# Side-chain requirements of an antibody Fv designed against a phage protein

The target is a phage protein, with the sequence: MVKMRTFTFYDEGAEAEENKVKTVEALSFKKAVKSFQGGTKSKQVRVEWEAKKGGLYEKIQQLPYGRSKKIGR

The starting Fv, with heavy (HC) and light (LC) chains each numbered sequentially, is: VH: EVQLVESGGGLVQPGGSLRLSCVASGLTPGEGDSSWVRQAPGKGLEWVSAIDEEDDDKYYSDSVKGRFTISRDSSMNTLYLQMDSLRVEDTAVYFCARDPEGERIRFLGNGLRLNYWGQGTLVTVSS VL: QSVVTQPPSVSAAPGQKVTISCSGGSFNFEFTAVSWYQQLPGTAPKLLIYDNNQRPSGIPDRFSGSKSGTSATLDITGLQTGDEADYYCGTEDGIKNTGVFGGGTKLTVL

The two are predicted to dock like this:
Amino acid sequence: MVKMRTFTFYDEGAEAEENKVKTVEALSFKKAVKSFQGGTKSKQVRVEWEAKKGGLYEKIQQLPYGRSKKIGR
Amino acid sequence: EVQLVESGGGLVQPGGSLRLSCVASGLTPGEGDSSWVRQAPGKGLEWVSAIDEEDDDKYYSDSVKGRFTISRDSSMNTLYLQMDSLRVEDTAVYFCARDPEGERIRFLGNGLRLNYWGQGTLVTVSS
Amino acid sequence: QSVVTQPPSVSAAPGQKVTISCSGGSFNFEFTAVSWYQQLPGTAPKLLIYDNNQRPSGIPDRFSGSKSGTSATLDITGLQTGDEADYYCGTEDGIKNTGVFGGGTKLTVL
């Protein structure tokens, strides 16, 4: 069963200080990133969320998600 | 003891379809990542697809996106790969692989960690 | 665009050391963790190293890994004839979150 989770985005590139840390409630990582990315011009963001079995997942996500850039092929 | 056993490979014509299965034992369903990796005869490893067992997010290489569908049945601890519109270049041994780290903290943000592998199933696409 | 690159082959005598490199020319590779896999002839791959330098249980410490910037290495010391295999590095594309492998390196022990 998949439940809503809290994803915390650390956006060093945000212009205003209050936008440097934002949270998104989403059913999955992809949905969280897609929801977040429309509100930033940053090319990269750090994301943290709680693992279901305890501890934190952390990723560095390049934006925009899903764009066709020929990286790592 | 962890075991991954693939099945469903075979000979198929271009444009055809096959469904691969991978039955896992010794691993908890709903944790970590499950992946398909293929290897064409005499070639290197190619990552094909993965599914996040916690949130059901699915990922595909550009070479298979739109043609292959990864899925799982947690009650049977089984991973699937539905392969449609098959091409000669899809000919390969297909391995399932599993990262069971659902209970372990991942500290590096990005990475690939395939702890367990099956023995593979051969898919031959030939006209 | 970038490709994860490995030398196609390396060789050394038993007891010696080899270093296998894995490099990407992209920003994405710099921020990703690298894993290494051994594939003995006719077998499935086996995880040797994860998260740049961690060994899973059962992997002897003569296998070691490191990563710096856009390059990663696998060091194998005390080479044995049983180490003759193909070696792959693997990582993640940070935009699409898809896996990618290097082209592989064939190790010959002479």
């Amino acid at each position: 069963m998949v439940k809503m989770r809290t994803f915390t985005f650390y956006d060093e590139g945000a212009e205003a200080e209050e936008n440097k840390v934002k949270t998104v409630e989403a059913l999955s990582f992809k949905k969280a990133v897609k929801s977040f990315q429309g509100g930033t011009k940053s090319k990269q963001v750090r994301v943290e969320w709680e693992a279901k079995k305890g501890g934190l997942y952390e990723k560095i996500q390049q934006l925009p998600y899903g764009r066709s850039k020929k990286i790592g092929r | 003891e962890v075991q991954l056993v693939e099945s469903g490979g075979g000979l198929v014509q271009p444009g055809g379809s096959l469904r691969l299965s991978c039955v896992a034992s010794g691993l908890t369903p709903g944790e970590g990542d499950s992946s398909w990796v293929r290897q064409a005869p005499g070639k290197g490893l190619e990552w094909v697809s993965a599914i996040d067992e916690e949130d059901d997010d699915k990922y595909y290489s550009d070479s298979v996106k739109g043609r292959f569908t990864i899925s799982r049945d947690s009650s049977m601890n089984t991973l699937y790969l539905q392969m449609d519109s098959l091409r000669v270049e899809d000919t390969a041994v297909y391995f399932c692989a599993r990262d069971p780290e659902g209970e372990r903290i991942r500290f590096l943000g990005n990475g690939l960690r395939l702890n367990y592998w099956g023995q593979g199933t051969l898919v031959t696409v030939s006209s | 665009q970038s490709v994860v690159t490995q030398p196609p082959s390396v060789s050394a005598a038993p007891g010696q050391k080899v270093t296998i490199s894995c490099s990407g020319g992209s920003f994405n590779f710099e921020f990703t963790a690298v894993s290494w896999y051994q594939q003995l002839p006719g077998t499935a791959p086996k995880l040797l190293i994860y998260d740049n330098n961690q060994r899973p249980s059962g992997i002897p410490d003569r296998f070691s890994g490191s990563k710096s910037g856009t390059s990663a290495t696998l060091d194998i010391t005390g080479l044995q004839t049983g180490d003759e295999a193909d070696y792959y590095c693997g990582t993640e594309d940070g935009i699409k979150n898809t896996g990618v492998f290097g082209g592989g390196t064939k190790l010959t022990v002479l």

All structures and binding effects described here are predicted by computation, and none is measured in the laboratory.

## The CDR-H3 and CDR-L3 loops

The first variant makes two substitutions, HC I105->L in CDR-H3 and LC G94->R in CDR-L3. The predicted outcome for binding is a large decline relative to the template, meaning the best design so far. In the template, HC I105 rests against target G55, while the backbone of LC G94 hydrogen-bonds to target Q61 and Q62. The variant cannot be placed reliably on the target. Arginine may crowd a close approach between backbones, but the effects of the two substitutions cannot be separated, and neither is kept.

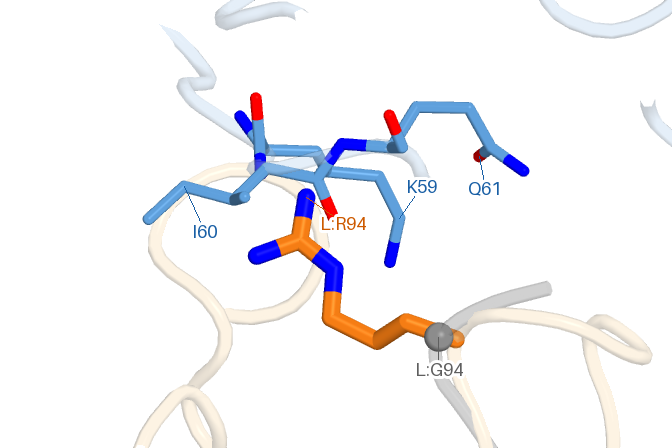
LC G94->R is overlaid on the template pose near target K59, I60 and Q61, with the old side chain gray, the new one orange and target residues blue. The close-ups each come from a single predicted structure, whose polar contacts are dashed; the text follows the consensus of the predictions, so the two can differ.

The variant combining HC L108->A and HC N110->E, both in CDR-H3, is classified by the prediction as strongly affinity-reducing. HC L108 only grazes target E58, whereas HC N110 lies against target I60 and hydrogen-bonds to its backbone. No dependable complex emerges for the variant. Glutamate lacks the hydrogen-bond donor of asparagine, which could matter here, although shortening the leucine may also contribute. Both are discarded.

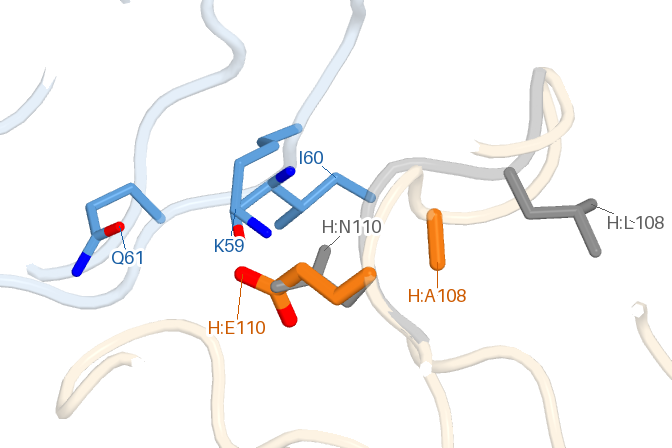
HC N110->E and HC L108->A are overlaid on the template pose beside target K59, I60 and Q61.

For HC R104->V, in the same loop, the computed binding outlook is strongly negative. The arginine makes only marginal contact with target Y57, yet with valine the binding geometry becomes uncertain. So slight a contact does not explain the loss, and the template stands.

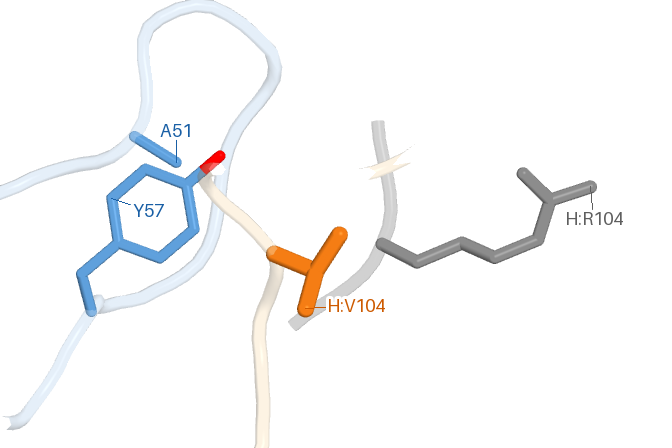
HC R104->V is superposed on the template pose with target A51 and Y57.

There is reason to expect that LC D93->L, in CDR-L3, makes binding much weaker. The aspartate merely brushes target I71, and the leucine variant has no well-defined placement. Direct contacts offer little explanation, though a polar residue may help the loop keep its shape. Aspartate is retained.

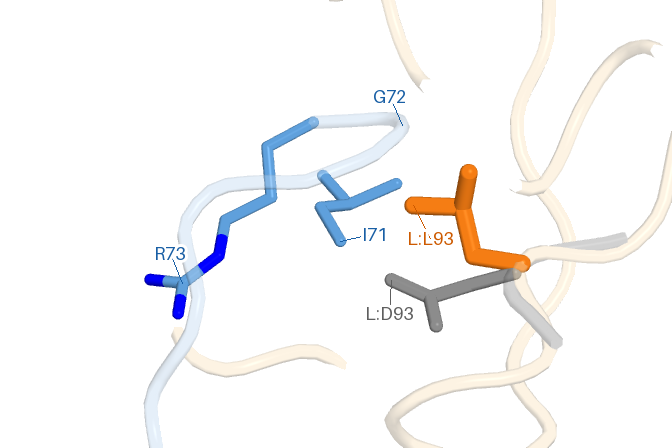
LC D93->L is superposed on the template pose near target I71, G72 and R73.

According to the model, HC G102->D in CDR-H3 likely diminishes binding severely. The glycine sits at the edge of contact with target K53, so an acid might seem complementary, but no credible complex results. One inference is that the loop needs the small size or backbone freedom of glycine, which stays in the template.

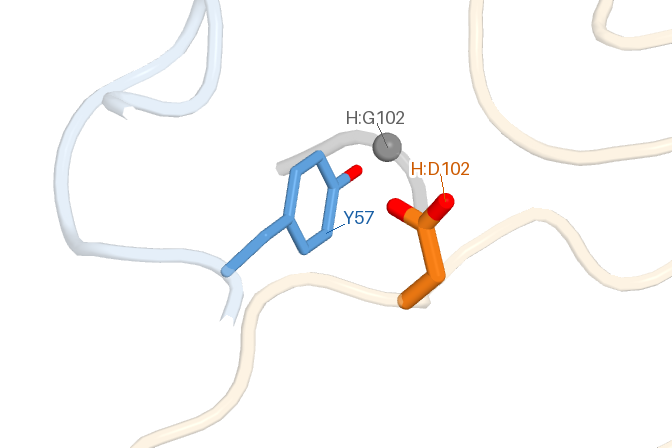
HC G102->D is overlaid on the template pose with target Y57.

A conservative substitution is next made in CDR-H3, HC R106->K, and the predicted outcome for binding is a decline. Arginine lightly contacts target L56 and E58, while lysine reaches only E58, and the Fv shifts on the target. HC D57 gains a salt bridge to target K31, and HC E103 gains one to target R5 along with packing against Y57. In exchange, HC E54 loses its hydrogen bond and packing with target Y57, and HC D55 loses its salt bridge to target R5. Positive charge alone apparently does not replace arginine, which is kept.

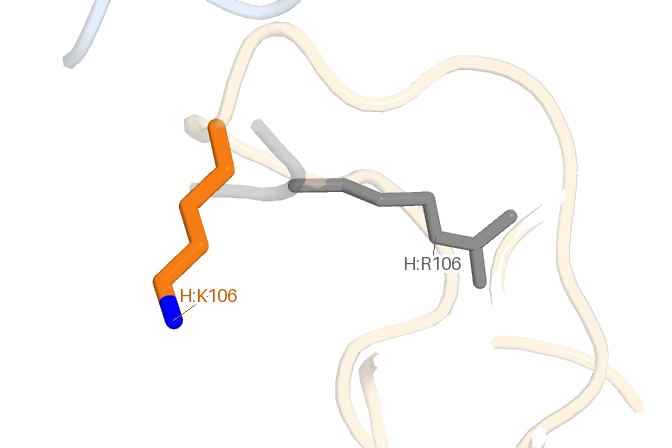
HC R106->K is shown with the template binder laid onto the variant's pose.

## CDR-H2 and the third loop of each chain

The variant HC E54->D, in CDR-H2, is classified by the prediction as affinity-enhancing. Glutamate forms a salt bridge with target R5, packs against K52 and Y57, and hydrogen-bonds to Y57 and, through its own backbone, to K52. Aspartate gives up the bond to Y57, keeps the rest and adds a hydrogen bond to the K52 backbone. Elsewhere, HC D55 loses its salt bridge to target R5, but HC E103 gains packing against target W49 and Y57 and a main-chain bond with E58. The shorter acid may let the heavy chain settle closer while preserving the charge pair. This variant becomes the template.

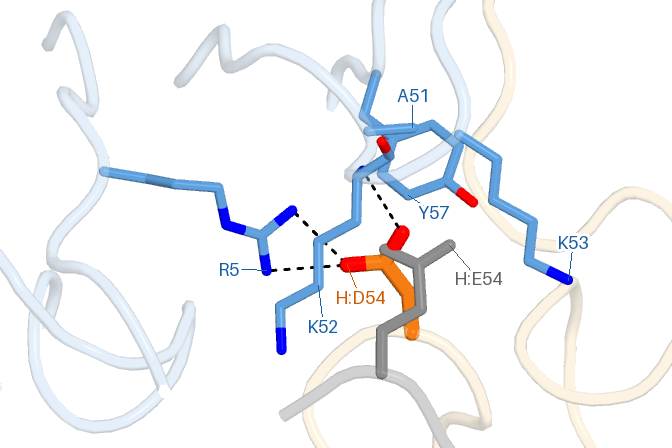
HC E54->D is shown among target R5, A51, K52, K53 and Y57.

On this template, the computed binding outlook for HC G102->R is strongly negative. The glycine now has no persistent target contact, yet the arginine variant cannot be positioned with confidence and is dropped. Since side chains of both charges fare badly here, loop conformation is a more plausible cause than electrostatics.

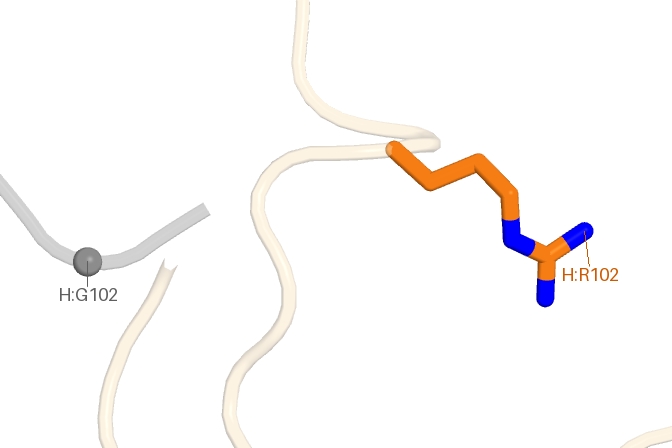
HC G102->R is overlaid on the template pose, with no target residue near enough to draw.

When HC R104->V is tried in the new background, there is again reason to expect much weaker binding. The arginine now hydrogen-bonds to the backbone of target G54 and lies against Y57, whereas the valine variant yields no reliable complex. A short, nonpolar side chain cannot supply that bond. Valine was also disfavored before the bond appeared, however, so the retained arginine may have a broader role in supporting the loop.

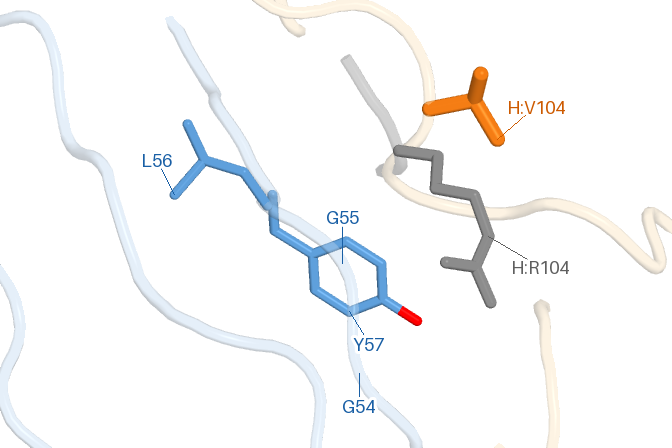
HC R104->V is superposed on the template pose beside target G54, G55, L56 and Y57.

From what the model says, pairing HC L108->S with LC G94->T likely diminishes binding greatly. HC L108 has no stable target contact in the template, while LC G94 shares a main-chain hydrogen bond with target Q62. The variant's placement is unresolved, and neither substitution is kept. Both replacements of LC G94 accompany large predicted losses, consistent with a need for glycine, but neither is tested alone.

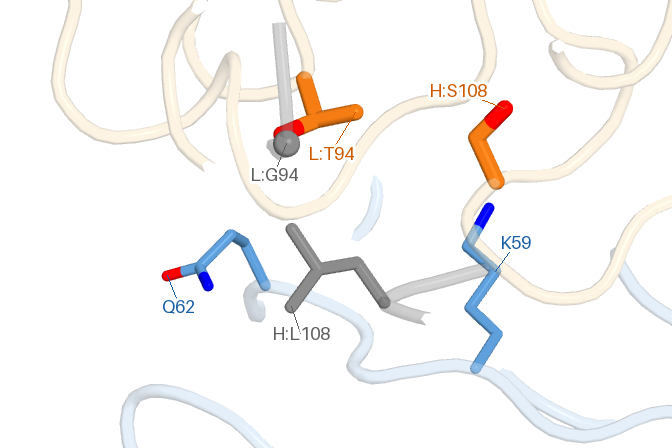
LC G94->T and HC L108->S are shown with target K59 and Q62.

## Packing and polar contacts in CDR-L3 and the heavy-chain loops

The substitution LC I95->F is made in CDR-L3, and the predicted outcome for binding is an improvement. Isoleucine packs against target Q62, G66, R67 and S68, whereas phenylalanine lies against Q62, L63 and R67. The backbone hydrogen bonds to target Q61 and G66 persist, and the backbone of LC K96 gains one to target Y65. The broad ring plausibly suits this site because it reaches the hydrophobic L63 without disturbing the backbone pairing. It joins HC D54 in the template.

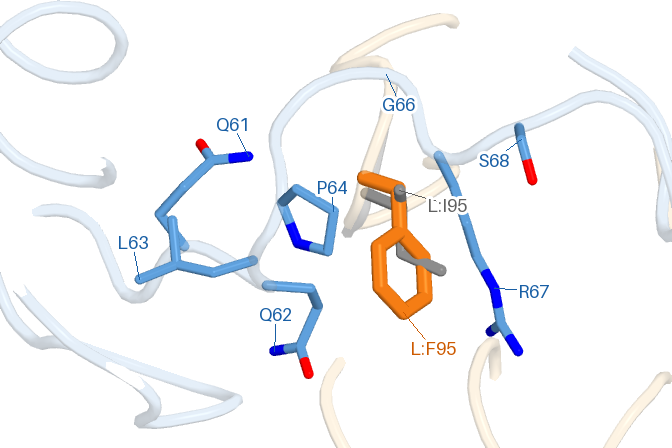
LC I95->F is shown with target Q61, Q62, L63, P64, G66, R67 and S68.

The variant HC D55->V, in CDR-H2, is computed to be strongly affinity-reducing. Aspartate rests against target S28 and hydrogen-bonds to the backbone of F29, at the start of a helix. Valine instead contacts target F7 and W49. HC D54 gains hydrogen bonds to target R5 and W49, but HC R72 comes close to the like-charged target K52, and LC K96 loses its bond to target Y65. Aspartate is well suited to the exposed backbone amides that begin a helix, and hydrophobic contact seems a poor substitute. The template is unchanged.

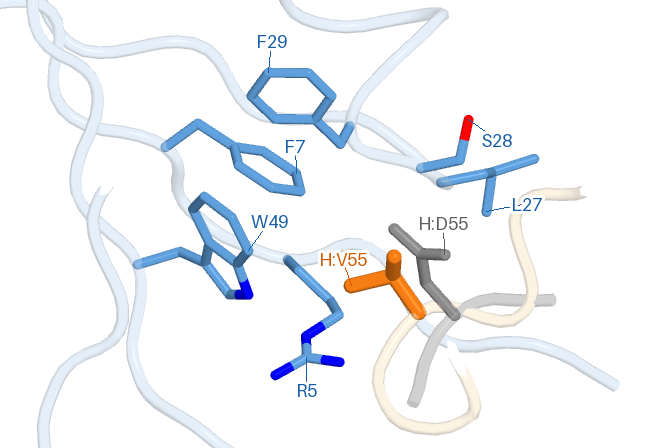
HC D55->V is shown with target R5, F7, L27, S28, F29 and W49.

For HC I105->G in CDR-H3, the modelled binding outlook is negative. Isoleucine skims target L56 and E58, and glycine keeps only the faint contact with E58. Further away, HC P29 loses a backbone hydrogen bond to target K53, and HC D54 loses both its packing against target A51 and its bond to the K52 backbone. Removing a branched side chain may loosen CDR-H3 and unsettle its neighbors. Isoleucine remains.

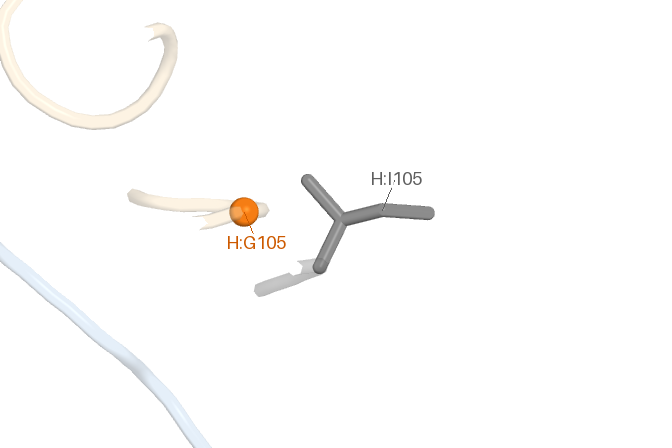
HC I105->G is shown with no target residue close enough to draw.

There is reason to expect that LC K96->D, in CDR-L3, makes binding neither stronger nor weaker. The backbone bond to target Y65 survives, packing moves from G66 to Y65, and the aspartate forms a salt bridge with target K69. LC F95 also picks up contact with target G66. The new ion pair may only just repay the cost of stripping water from its charges. The template keeps lysine.

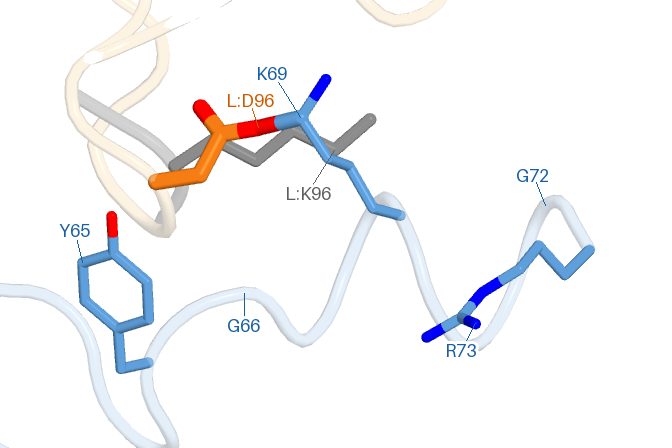
LC K96->D is shown near target Y65, G66, K69, G72 and R73.

## The loops facing target K53, K59 and K69

According to the model, HC T28->S in CDR-H1 likely has no appreciable effect on binding. Both residues make only glancing contact with target K53, suggesting that the threonine methyl group contributes little. The substitution is not carried forward.

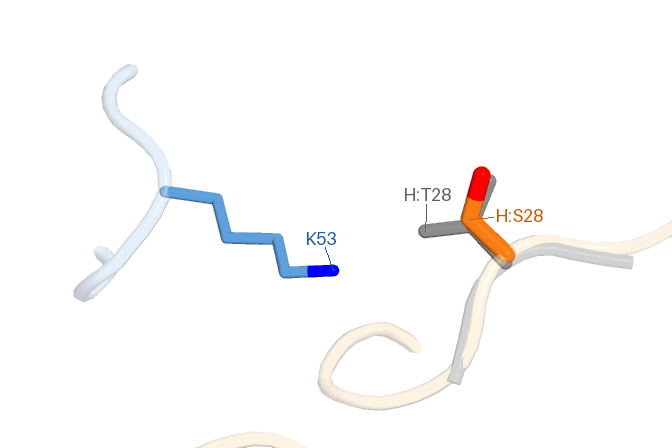
HC T28->S is shown beside target K53.

An acid in CDR-L3 is then shortened, LC E92->D, and the predicted outcome for binding is a large decline. Glutamate forms a salt bridge with target K59, whereas aspartate holds no lasting target contact. The Fv shifts: HC L108 gains packing against target I60, but HC N110 loses its bond to the I60 backbone and LC N97 loses its packing against target K59. The same shortening is favored at HC 54, where the salt bridge survives. Here the extra methylene appears necessary for reach, and glutamate stays.

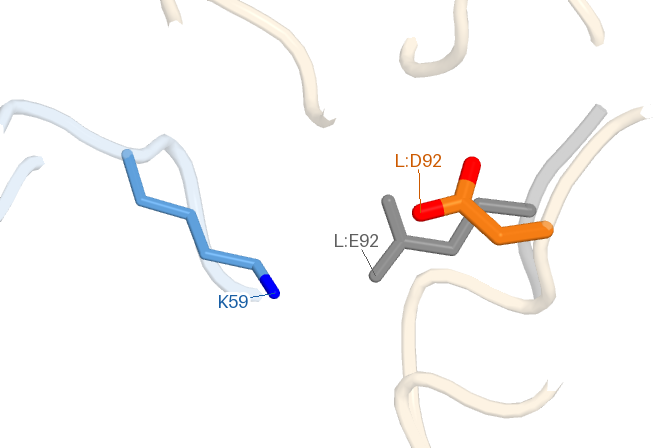
LC E92->D is shown beside target K59.

The variant combining HC G109->L in CDR-H3 with LC K96->D is classified by the prediction as affinity-enhancing. Glycine scarcely meets target E58 and K59, whereas leucine packs against W49 and Y57 and forms a main-chain hydrogen bond with E58. LC D96 again keeps the backbone bond to target Y65 and pairs with K69. HC E31 and HC E101 gain salt bridges to target K53, while HC P29 loses its bond to that lysine, and HC D54 and HC E103 lose packing against target A51 and W49, respectively. Because LC K96->D alone is predicted to be neutral on the same template, the gain probably comes from leucine covering the aromatic patch, although the two may cooperate. Both are carried forward.

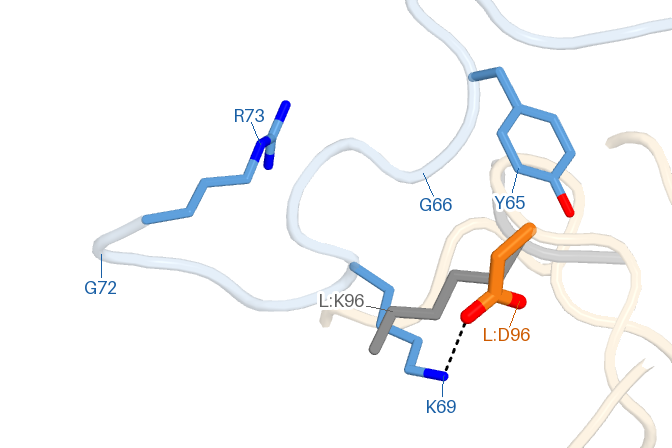
LC K96->D is shown with target Y65, G66, K69, G72 and R73.

## The interface as a whole

The best design overall carries HC E54->D, HC G109->L, LC I95->F and LC K96->D. It is predicted to bind far better than the starting Fv, and its interface is modelled with confidence.

Its sequence is: VH: EVQLVESGGGLVQPGGSLRLSCVASGLTPGEGDSSWVRQAPGKGLEWVSAIDEDDDDKYYSDSVKGRFTISRDSSMNTLYLQMDSLRVEDTAVYFCARDPEGERIRFLLNGLRLNYWGQGTLVTVSS VL: QSVVTQPPSVSAAPGQKVTISCSGGSFNFEFTAVSWYQQLPGTAPKLLIYDNNQRPSGIPDRFSGSKSGTSATLDITGLQTGDEADYYCGTEDGFDNTGVFGGGTKLTVL

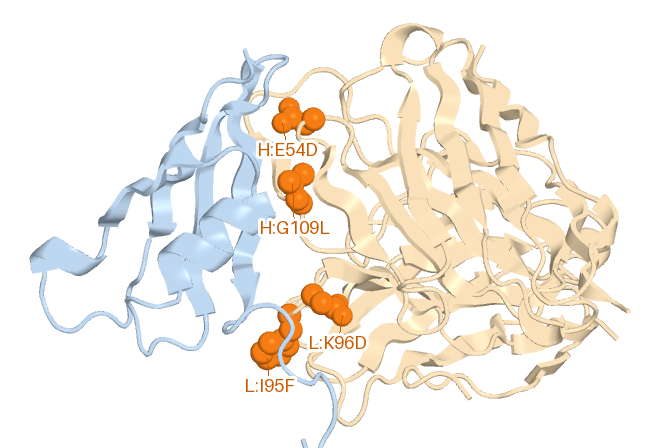
The whole final complex is shown with the target pale blue, the binder pale orange and the side chains that differ from the start as orange spheres.

The predictions favor a binder that meets this target's basic residues with acids of suitable length: aspartate at HC 54 for target R5, and glutamate at LC 92 for target K59. HC E31 and HC E101 also pair with target K53, while HC D55 and HC D57 bond to the target backbone where the helix begins at F29. An added salt bridge is not sufficient in itself, as LC 96 accepts either charge.

They also favor backbone pairing along the target strand from L56 to Q62, supplied by HC I105, F107 and L109 and by LC G94, with the side chain of HC N110 bonding to the backbone of target I60. Large hydrophobic side chains suit the positions that face nonpolar groups, namely leucine at HC 109 against target W49 and Y57, and phenylalanine at LC 95 against target L63.

The changes to avoid, on these predictions, are replacing HC D55 or LC D93 with a hydrophobic residue, shortening LC E92, placing a charge at HC G102 and removing the side chain of HC I105. Arginine is preferred at HC 104 and at HC 106, which pairs with target E48 and E58 in the final complex. LC G94, HC L108 and HC N110 are also best retained, though the evidence comes only from double substitutions. In CDR-H3 and CDR-L3, even a residue with little target contact can be important to predicted binding.